# Recognition of a PPOX class enzyme by a helical minibinder

A tryptophan, the only one in the target's sequence, lies on a strand within the binding site. The site also takes in a proline-rich loop and a basic stretch of arginine and lysine. The target is a PPOX class probable F420-dependent enzyme from Actinomycetes, and the binder is a miniprotein of 88 residues.

Target sequence: MVGKPEAVQLDNATRMLVEGKNFATVATLNADGSPHTSVVWLDADDGAVVFSTTTNRRKGRNLARDPRVSLTVIDAENPYRTVDIAGIAELIDDPEKTLPMRLSHKYVDADPPLEPNTVHRLIVRVTPHRITGFTGTRS

Starting binder: SILSDKEFEELMKELEKIAKKDPNFKKAFDAVIENYEQQKEDGFSFAEFEMLLMFLLQVYLKNKKENGSDKMTEKQSELVQSKLILYQ

In the starting model, the binder's fourth helix lays I85 and L86 against that tryptophan, W41. Its third helix follows the target's proline-rich loop from P113 to P116, and the binder loop preceding that helix meets the target's R57 and R58. All structures and outcomes here are computed, not measured: each verdict reflects how a predicted interface is rated.

## 1. D42→T

With D42→T, computed binding goes down sharply. In the starting design, this binder loop aspartate rests against the target's R58, pairs with its charge and shares a main-chain hydrogen bond with it. The threonine variant has no reliably predicted pose, so its contacts cannot be compared. Threonine branches right beside the backbone and may distort the loop, so the lost charge need not be the cause. D42 stays.

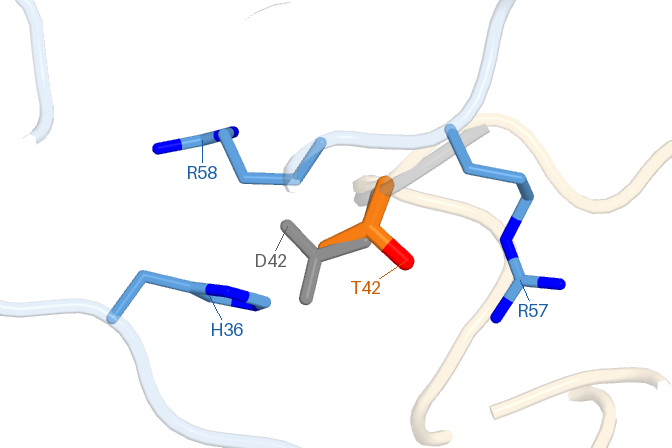
D42→T near the target's H36, R57 and R58, with the old side chain in gray, the new one in orange and target residues in blue. Each close-up shows one of several predicted models, with close polar atoms joined by dashes; the description keeps to bonds found in a majority of the models.

## 2. E48→D

The E48→D variant scores far below the starting design. From the binder's third helix, glutamate forms a salt bridge with the target's R57 and touches P116 and V119, although it lies close to the like charge of E115. With aspartate, the binder cannot be placed with confidence. Since the charge is unchanged, the likely causes are shorter reach and aspartate's poorer fit to a helix. E48 is retained.

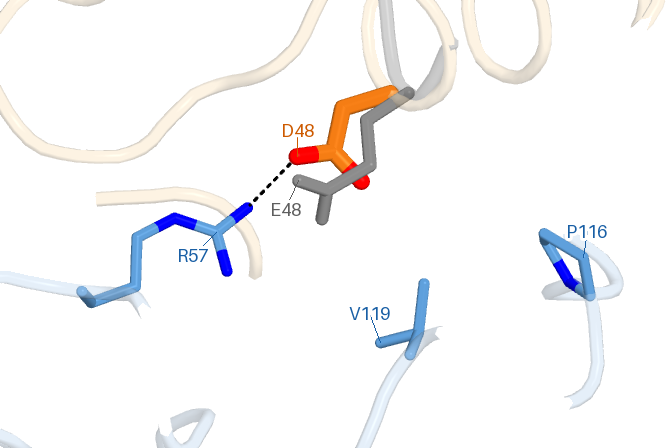
E48→D with the target's R57, P116 and V119.

## 3. F55→L

F55→L, further along the third helix, is disfavored by the calculation. Both side chains lie against the target's P113, so the difference may be in the quality of that contact. An aromatic face stacks well on a proline ring, whereas leucine offers a smaller, less flat surface. The binder keeps F55.

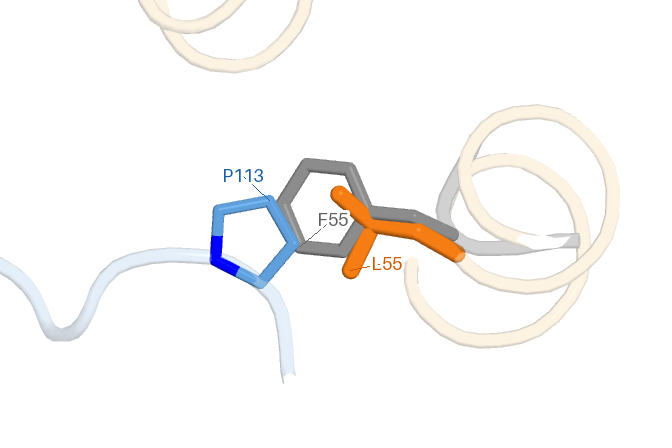
F55→L beside the target's P113.

## 4. Y87→I

Y87→I leaves computed binding about where it was. In the binder's fourth helix, tyrosine leans on the target's P113 and E115 while its backbone hydrogen-bonds to R57. Isoleucine preserves only the backbone bond, which suggests that the ring adds little in this setting. The change is not adopted.

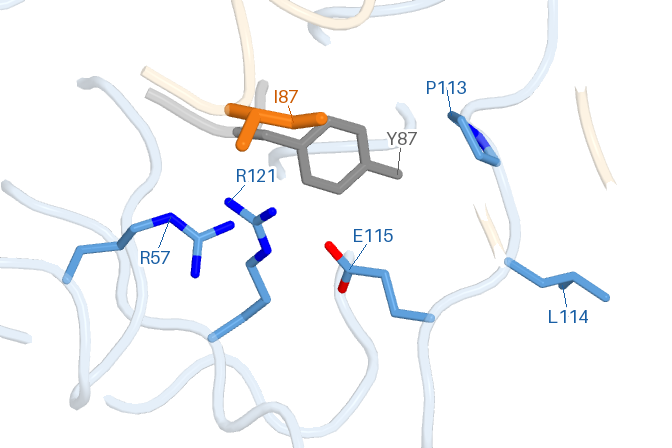
Y87→I among the target's R57, P113, L114, E115 and R121.

## 5. S45→T

The S45→T variant scores above the starting design. Serine at this binder loop position has no steady partner, and threonine only grazes the target's N56. The clearer gains are elsewhere: binder L52 now meets target P113, and the backbone of binder Q88 hydrogen-bonds to target R57. The added methyl group may therefore act indirectly, by settling the loop and the adjoining helix. This becomes the best design so far.

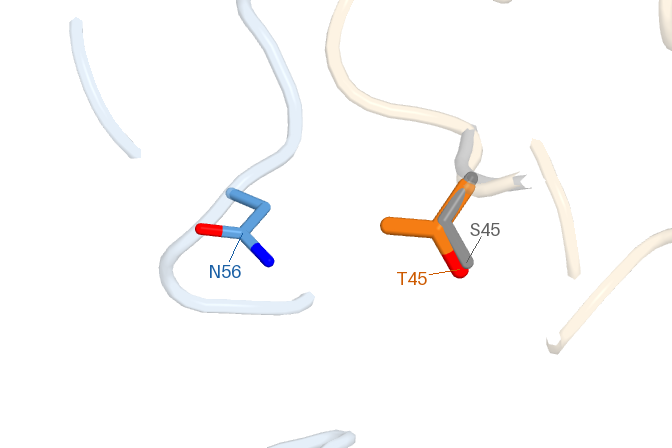
S45→T next to the target's N56.

## 6. F44→L

Computed binding goes up with F44→L, in the same loop. Phenylalanine presses against the target's R57, whereas leucine hardly reaches it.

The surrounding contacts rearrange. Binder G43 moves its backbone hydrogen bond from target R57 to N56, binder K83 gains contact with target V108, and binder Y87 hydrogen-bonds to target E115. Binder E48 loses its contact with target P116 but also escapes the nearby negative charge of E115. A smaller side chain at position 44 plausibly lets the binder seat itself better. L44 is carried forward with T45.

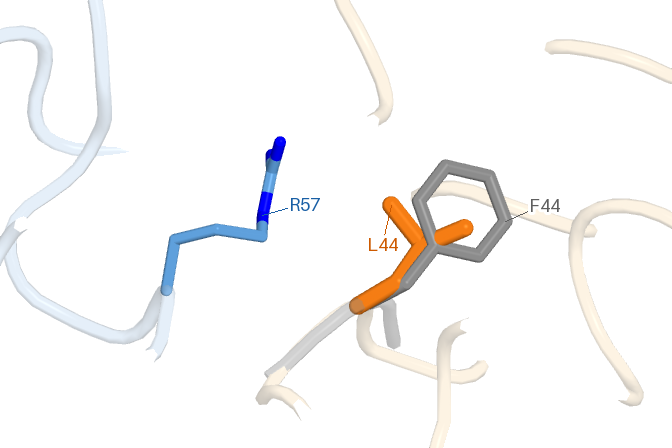
F44→L alongside the target's R57.

## 7. I85→V

I85→V scores below the best design so far. From the binder's fourth helix, isoleucine fits against a hydrophobic patch made of the target's F23, V39, V40 and W41. Valine, shorter by one carbon, reaches only V40 and W41. The bond from binder G43 to target N56 also disappears, as does the contact of binder L52 with target P113. Incomplete coverage of the patch is the likely cost, and I85 remains.

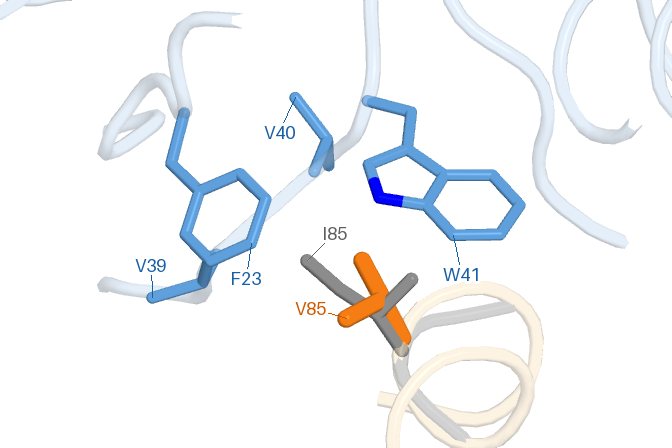
I85→V at the target's F23, V39, V40 and W41.

## 8. K83→Q

The calculation favors K83→Q, also in the fourth helix. Lysine lies along the target's V108 and P113 and hydrogen-bonds to the backbone of D111. Glutamine stays against P113 and bonds to the target's S104 instead.

The gain comes despite lost contacts between binder G43, M51 and L52 and target N56, L114 and P113, respectively. A shorter, neutral polar group may be easier to bury among these largely nonpolar neighbors than a charged amine. Q83 joins L44 and T45 in the best design so far.

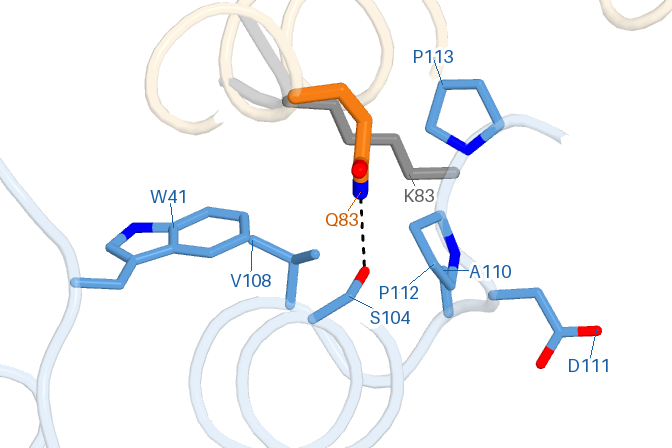
K83→Q amid the target's W41, S104, V108, D111 and P113.

## 9. D42→A

D42→A scores level with the best design so far. Alanine keeps the main-chain hydrogen bond with the target's R58 but gives up the salt bridge and packing there, along with a backbone bond to the target's R57. The charge pair thus appears dispensable in this design. That fits the idea that threonine's shape caused its large penalty, although threonine was tested in the starting design. With no gain, D42 is kept.

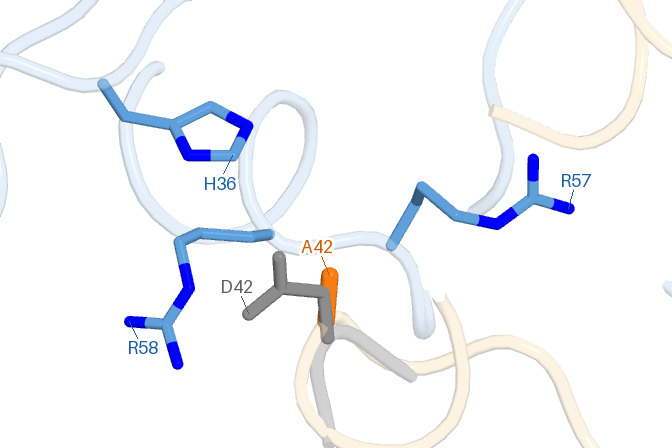
D42→A facing the target's H36, R57 and R58.

## 10. D42→F

Computed binding is essentially unmoved by D42→F. The ring lies against the target's H36 and R58, and the main-chain bond with R58 survives. The salt bridge is gone, as are the backbone bonds from binder positions 42 and 88 to target R57. New packing may roughly offset the polar losses. The variant is set aside.

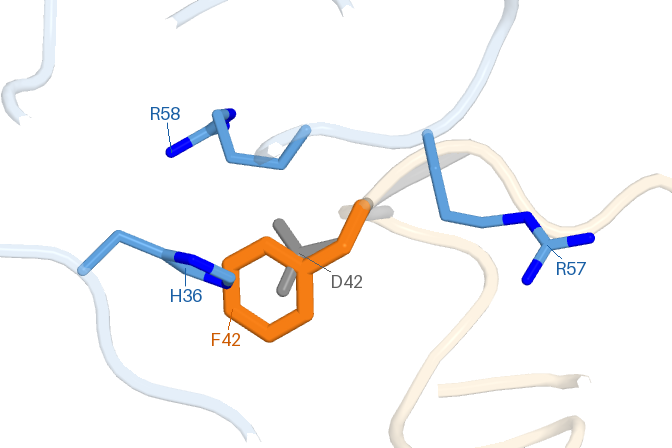
D42→F with the target's H36, R57 and R58.

## 11. I85→Q

I85→Q lowers computed binding. In the best design so far, isoleucine touches the target's F23, V40 and W41. Glutamine retains the W41 contact and adds a hydrogen bond to the backbone of V39, while binder Y87 loses contact with target P113. The new bond apparently does not repay the loss of nonpolar surface. As with valine, the target's F23 is left without this partner, and I85 stays.

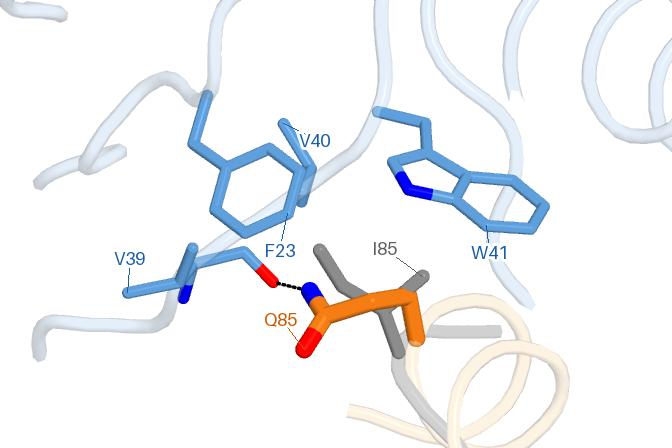
I85→Q beside the target's F23, V39, V40 and W41.

## 12. D42→W

D42→W is disfavored relative to the best design so far. Tryptophan keeps the packing and main-chain bond with the target's R58, without the salt bridge or the bond to R57. The binder's fourth helix is affected too: S82 and Q83 gain contacts with target W41 and P112, while Y87 and Q88 lose theirs with target P113 and R57.

Because alanine and phenylalanine are tolerated, charge loss alone is an unlikely explanation. The bulkier indole may push the binder into a poorer position. D42 is retained.

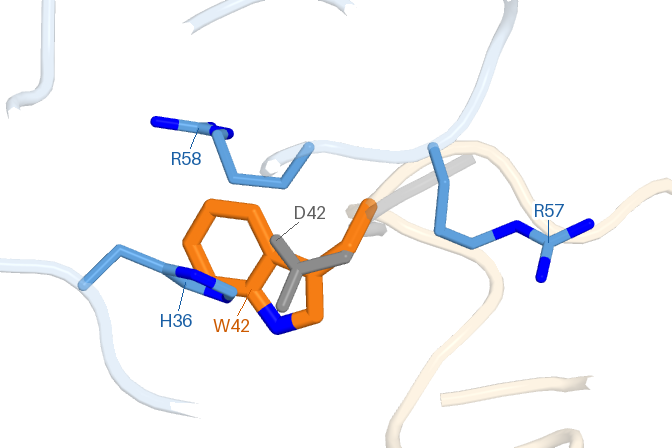
D42→W near the target's H36, R57 and R58.

## 13. Q83→T

The calculation shows no clear preference for or against Q83→T. Threonine still touches the target's P113 but makes no hydrogen bond to S104. Binder G43 regains its bond to target N56, and binder L79 loses contact with target A110. The tie suggests that glutamine's advantage owes more to removing lysine's charge or length than to the S104 bond. Q83 remains.

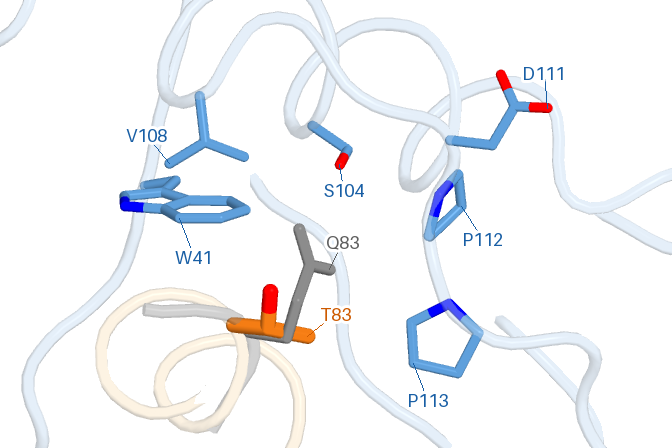
Q83→T among the target's W41, S104, V108, P112 and P113.

## 14. L52→F

L52→F, in the third helix, makes no appreciable difference to computed binding. Leucine only brushes the target's P113. Phenylalanine makes fuller contact with it, and binder Q83 picks up target P112. Binder M51, F55, Q83 and Y87 already surround P113, so another ring may have little to add. The change is not carried forward.

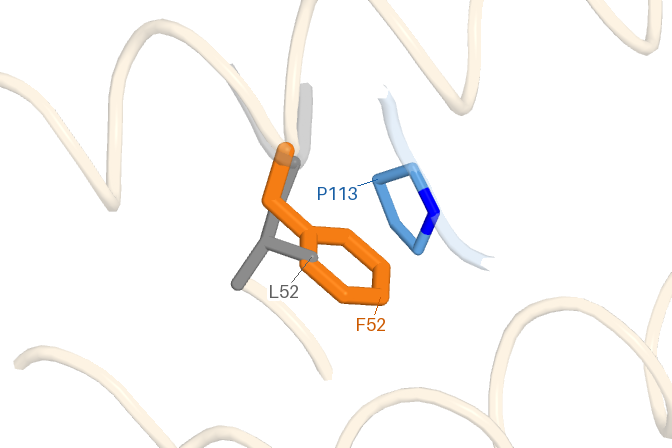
L52→F next to the target's P113.

## 15. T45→L

The T45→L variant scores on a par with the best design so far. Leucine turns threonine's glancing contact with the target's N56 into closer packing, but a nonpolar group probably gains little against a polar amide. Since both residues serve, position 45 may simply benefit from more bulk than serine provides. T45 is kept.

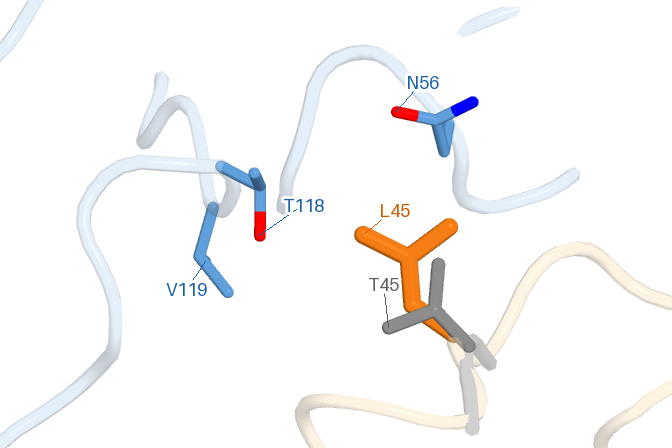
T45→L with the target's N56, T118 and V119.

## 16. M51→L

With M51→L, computed binding holds steady. Methionine extends from the third helix across the target's P113, E115 and P116, and the shorter leucine misses P116. Meanwhile, binder T45 and Q83 gain contacts with target N56 and P112. This part of the proline-rich loop seems to accept either aliphatic shape, and M51 stays.

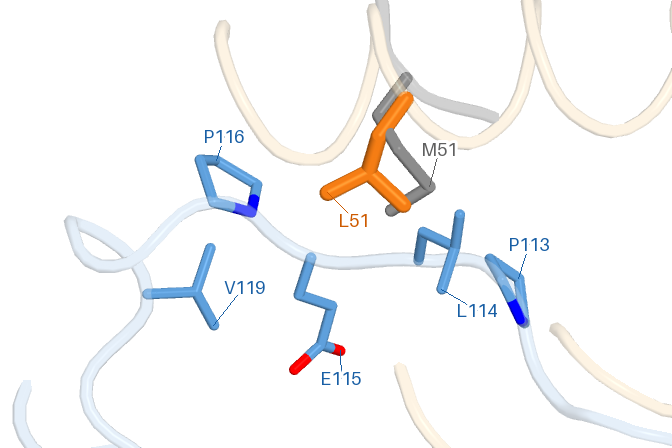
M51→L along the target's P113, L114, E115, P116 and V119.

## 17. L44→V

L44→V is neither favored nor disfavored. Valine sits more closely against the target's R57 than leucine does. Binder T45 and Q83 gain contacts with target N56 and P112, while binder Y87 loses target P113. Phenylalanine also touches R57 yet scores below leucine, so that contact does not explain the ranking. A modest aliphatic side chain may just suit the binder's loop better. L44 is retained.

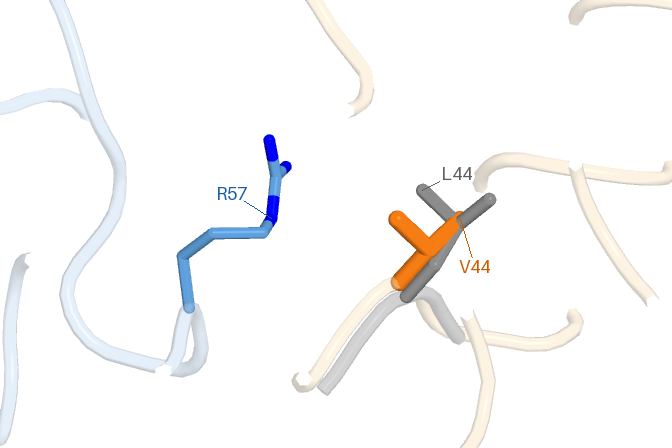
L44→V beside the target's R57.

## 18. A47→Q

A47→Q scores about the same as the best design so far. Alanine, early in the third helix, has only marginal contact with the target's P116 and T118. Glutamine reaches T118, lies against it and forms a hydrogen bond. Such a bond may do little more than replace bonds to water while restricting a flexible side chain. The binder keeps A47.

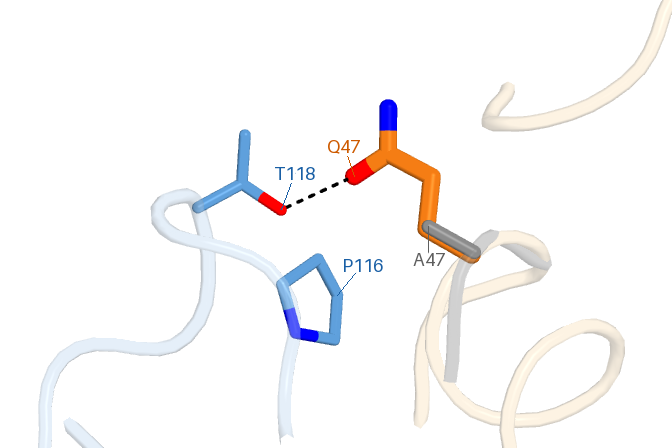
A47→Q near the target's P116 and T118.

## 19. L79→V

Computed binding changes little with L79→V, in the fourth helix. Leucine touches the target's V108 and A110, and valine only V108. Binder L52 gains contact with target P113, binder Q83 trades its P113 contact for a bond to the backbone of target D111, and binder Q88 loses its bond to target R57. These shifts seem to balance, and L79 remains.

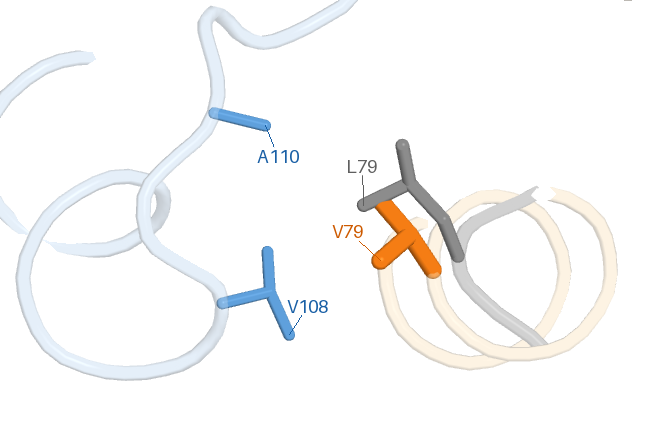
L79→V at the target's V108 and A110.

## The resulting design and the target's preferences

The best design overall is variant 8, which carries F44→L/S45→T/K83→Q. It scores far above the starting design, and its interface is predicted with confidence.

Final binder: SILSDKEFEELMKELEKIAKKDPNFKKAFDAVIENYEQQKEDGLTFAEFEMLLMFLLQVYLKNKKENGSDKMTEKQSELVQSQLILYQ

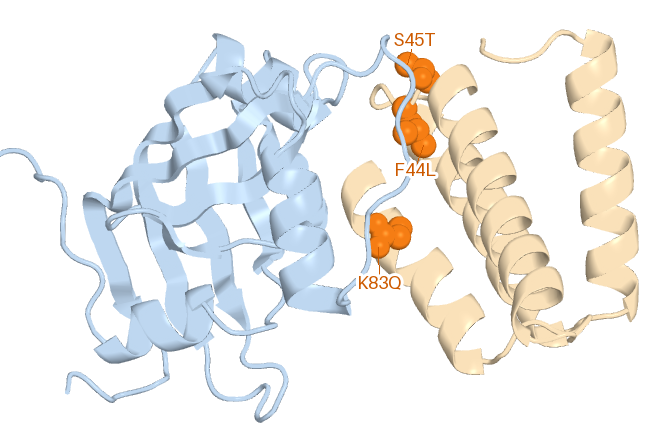
The whole final complex, with the target in pale blue, the binder in pale orange and the side chains of F44→L/S45→T/K83→Q as orange spheres.

The predictions favor well-fitted nonpolar contact around the target's W41 and P113. Binder I85 and L86 cover W41, and position 85 is best served by a hydrophobic side chain long enough to reach target F23, with isoleucine preferred to valine or glutamine. Against target P113, an aromatic ring at binder position 55 is preferred to leucine. Position 83 favors a neutral polar residue, glutamine or threonine, over lysine.

Near the target's R57 and R58, the predictions appear to reward shape more than charge. Binder position 42 holds R58 through its backbone and accepts aspartate, alanine or phenylalanine. Tryptophan is disfavored there, and threonine strongly so in the starting design. Position 44 favors leucine or valine over phenylalanine, and position 45 threonine or leucine over serine. At position 48 the calculation strongly prefers glutamate to aspartate, although the final model shows it touching target V119 without the original salt bridge.

Binder positions 47, 51, 52, 79 and 87 each tolerate the one alternative tried, and extra contact from 47 or 52 brings no predicted gain. Overall, the predictions favor keeping E48, F55 and I85, leaving position 83 uncharged, and avoiding an aromatic ring at 44 or tryptophan's bulk at 42.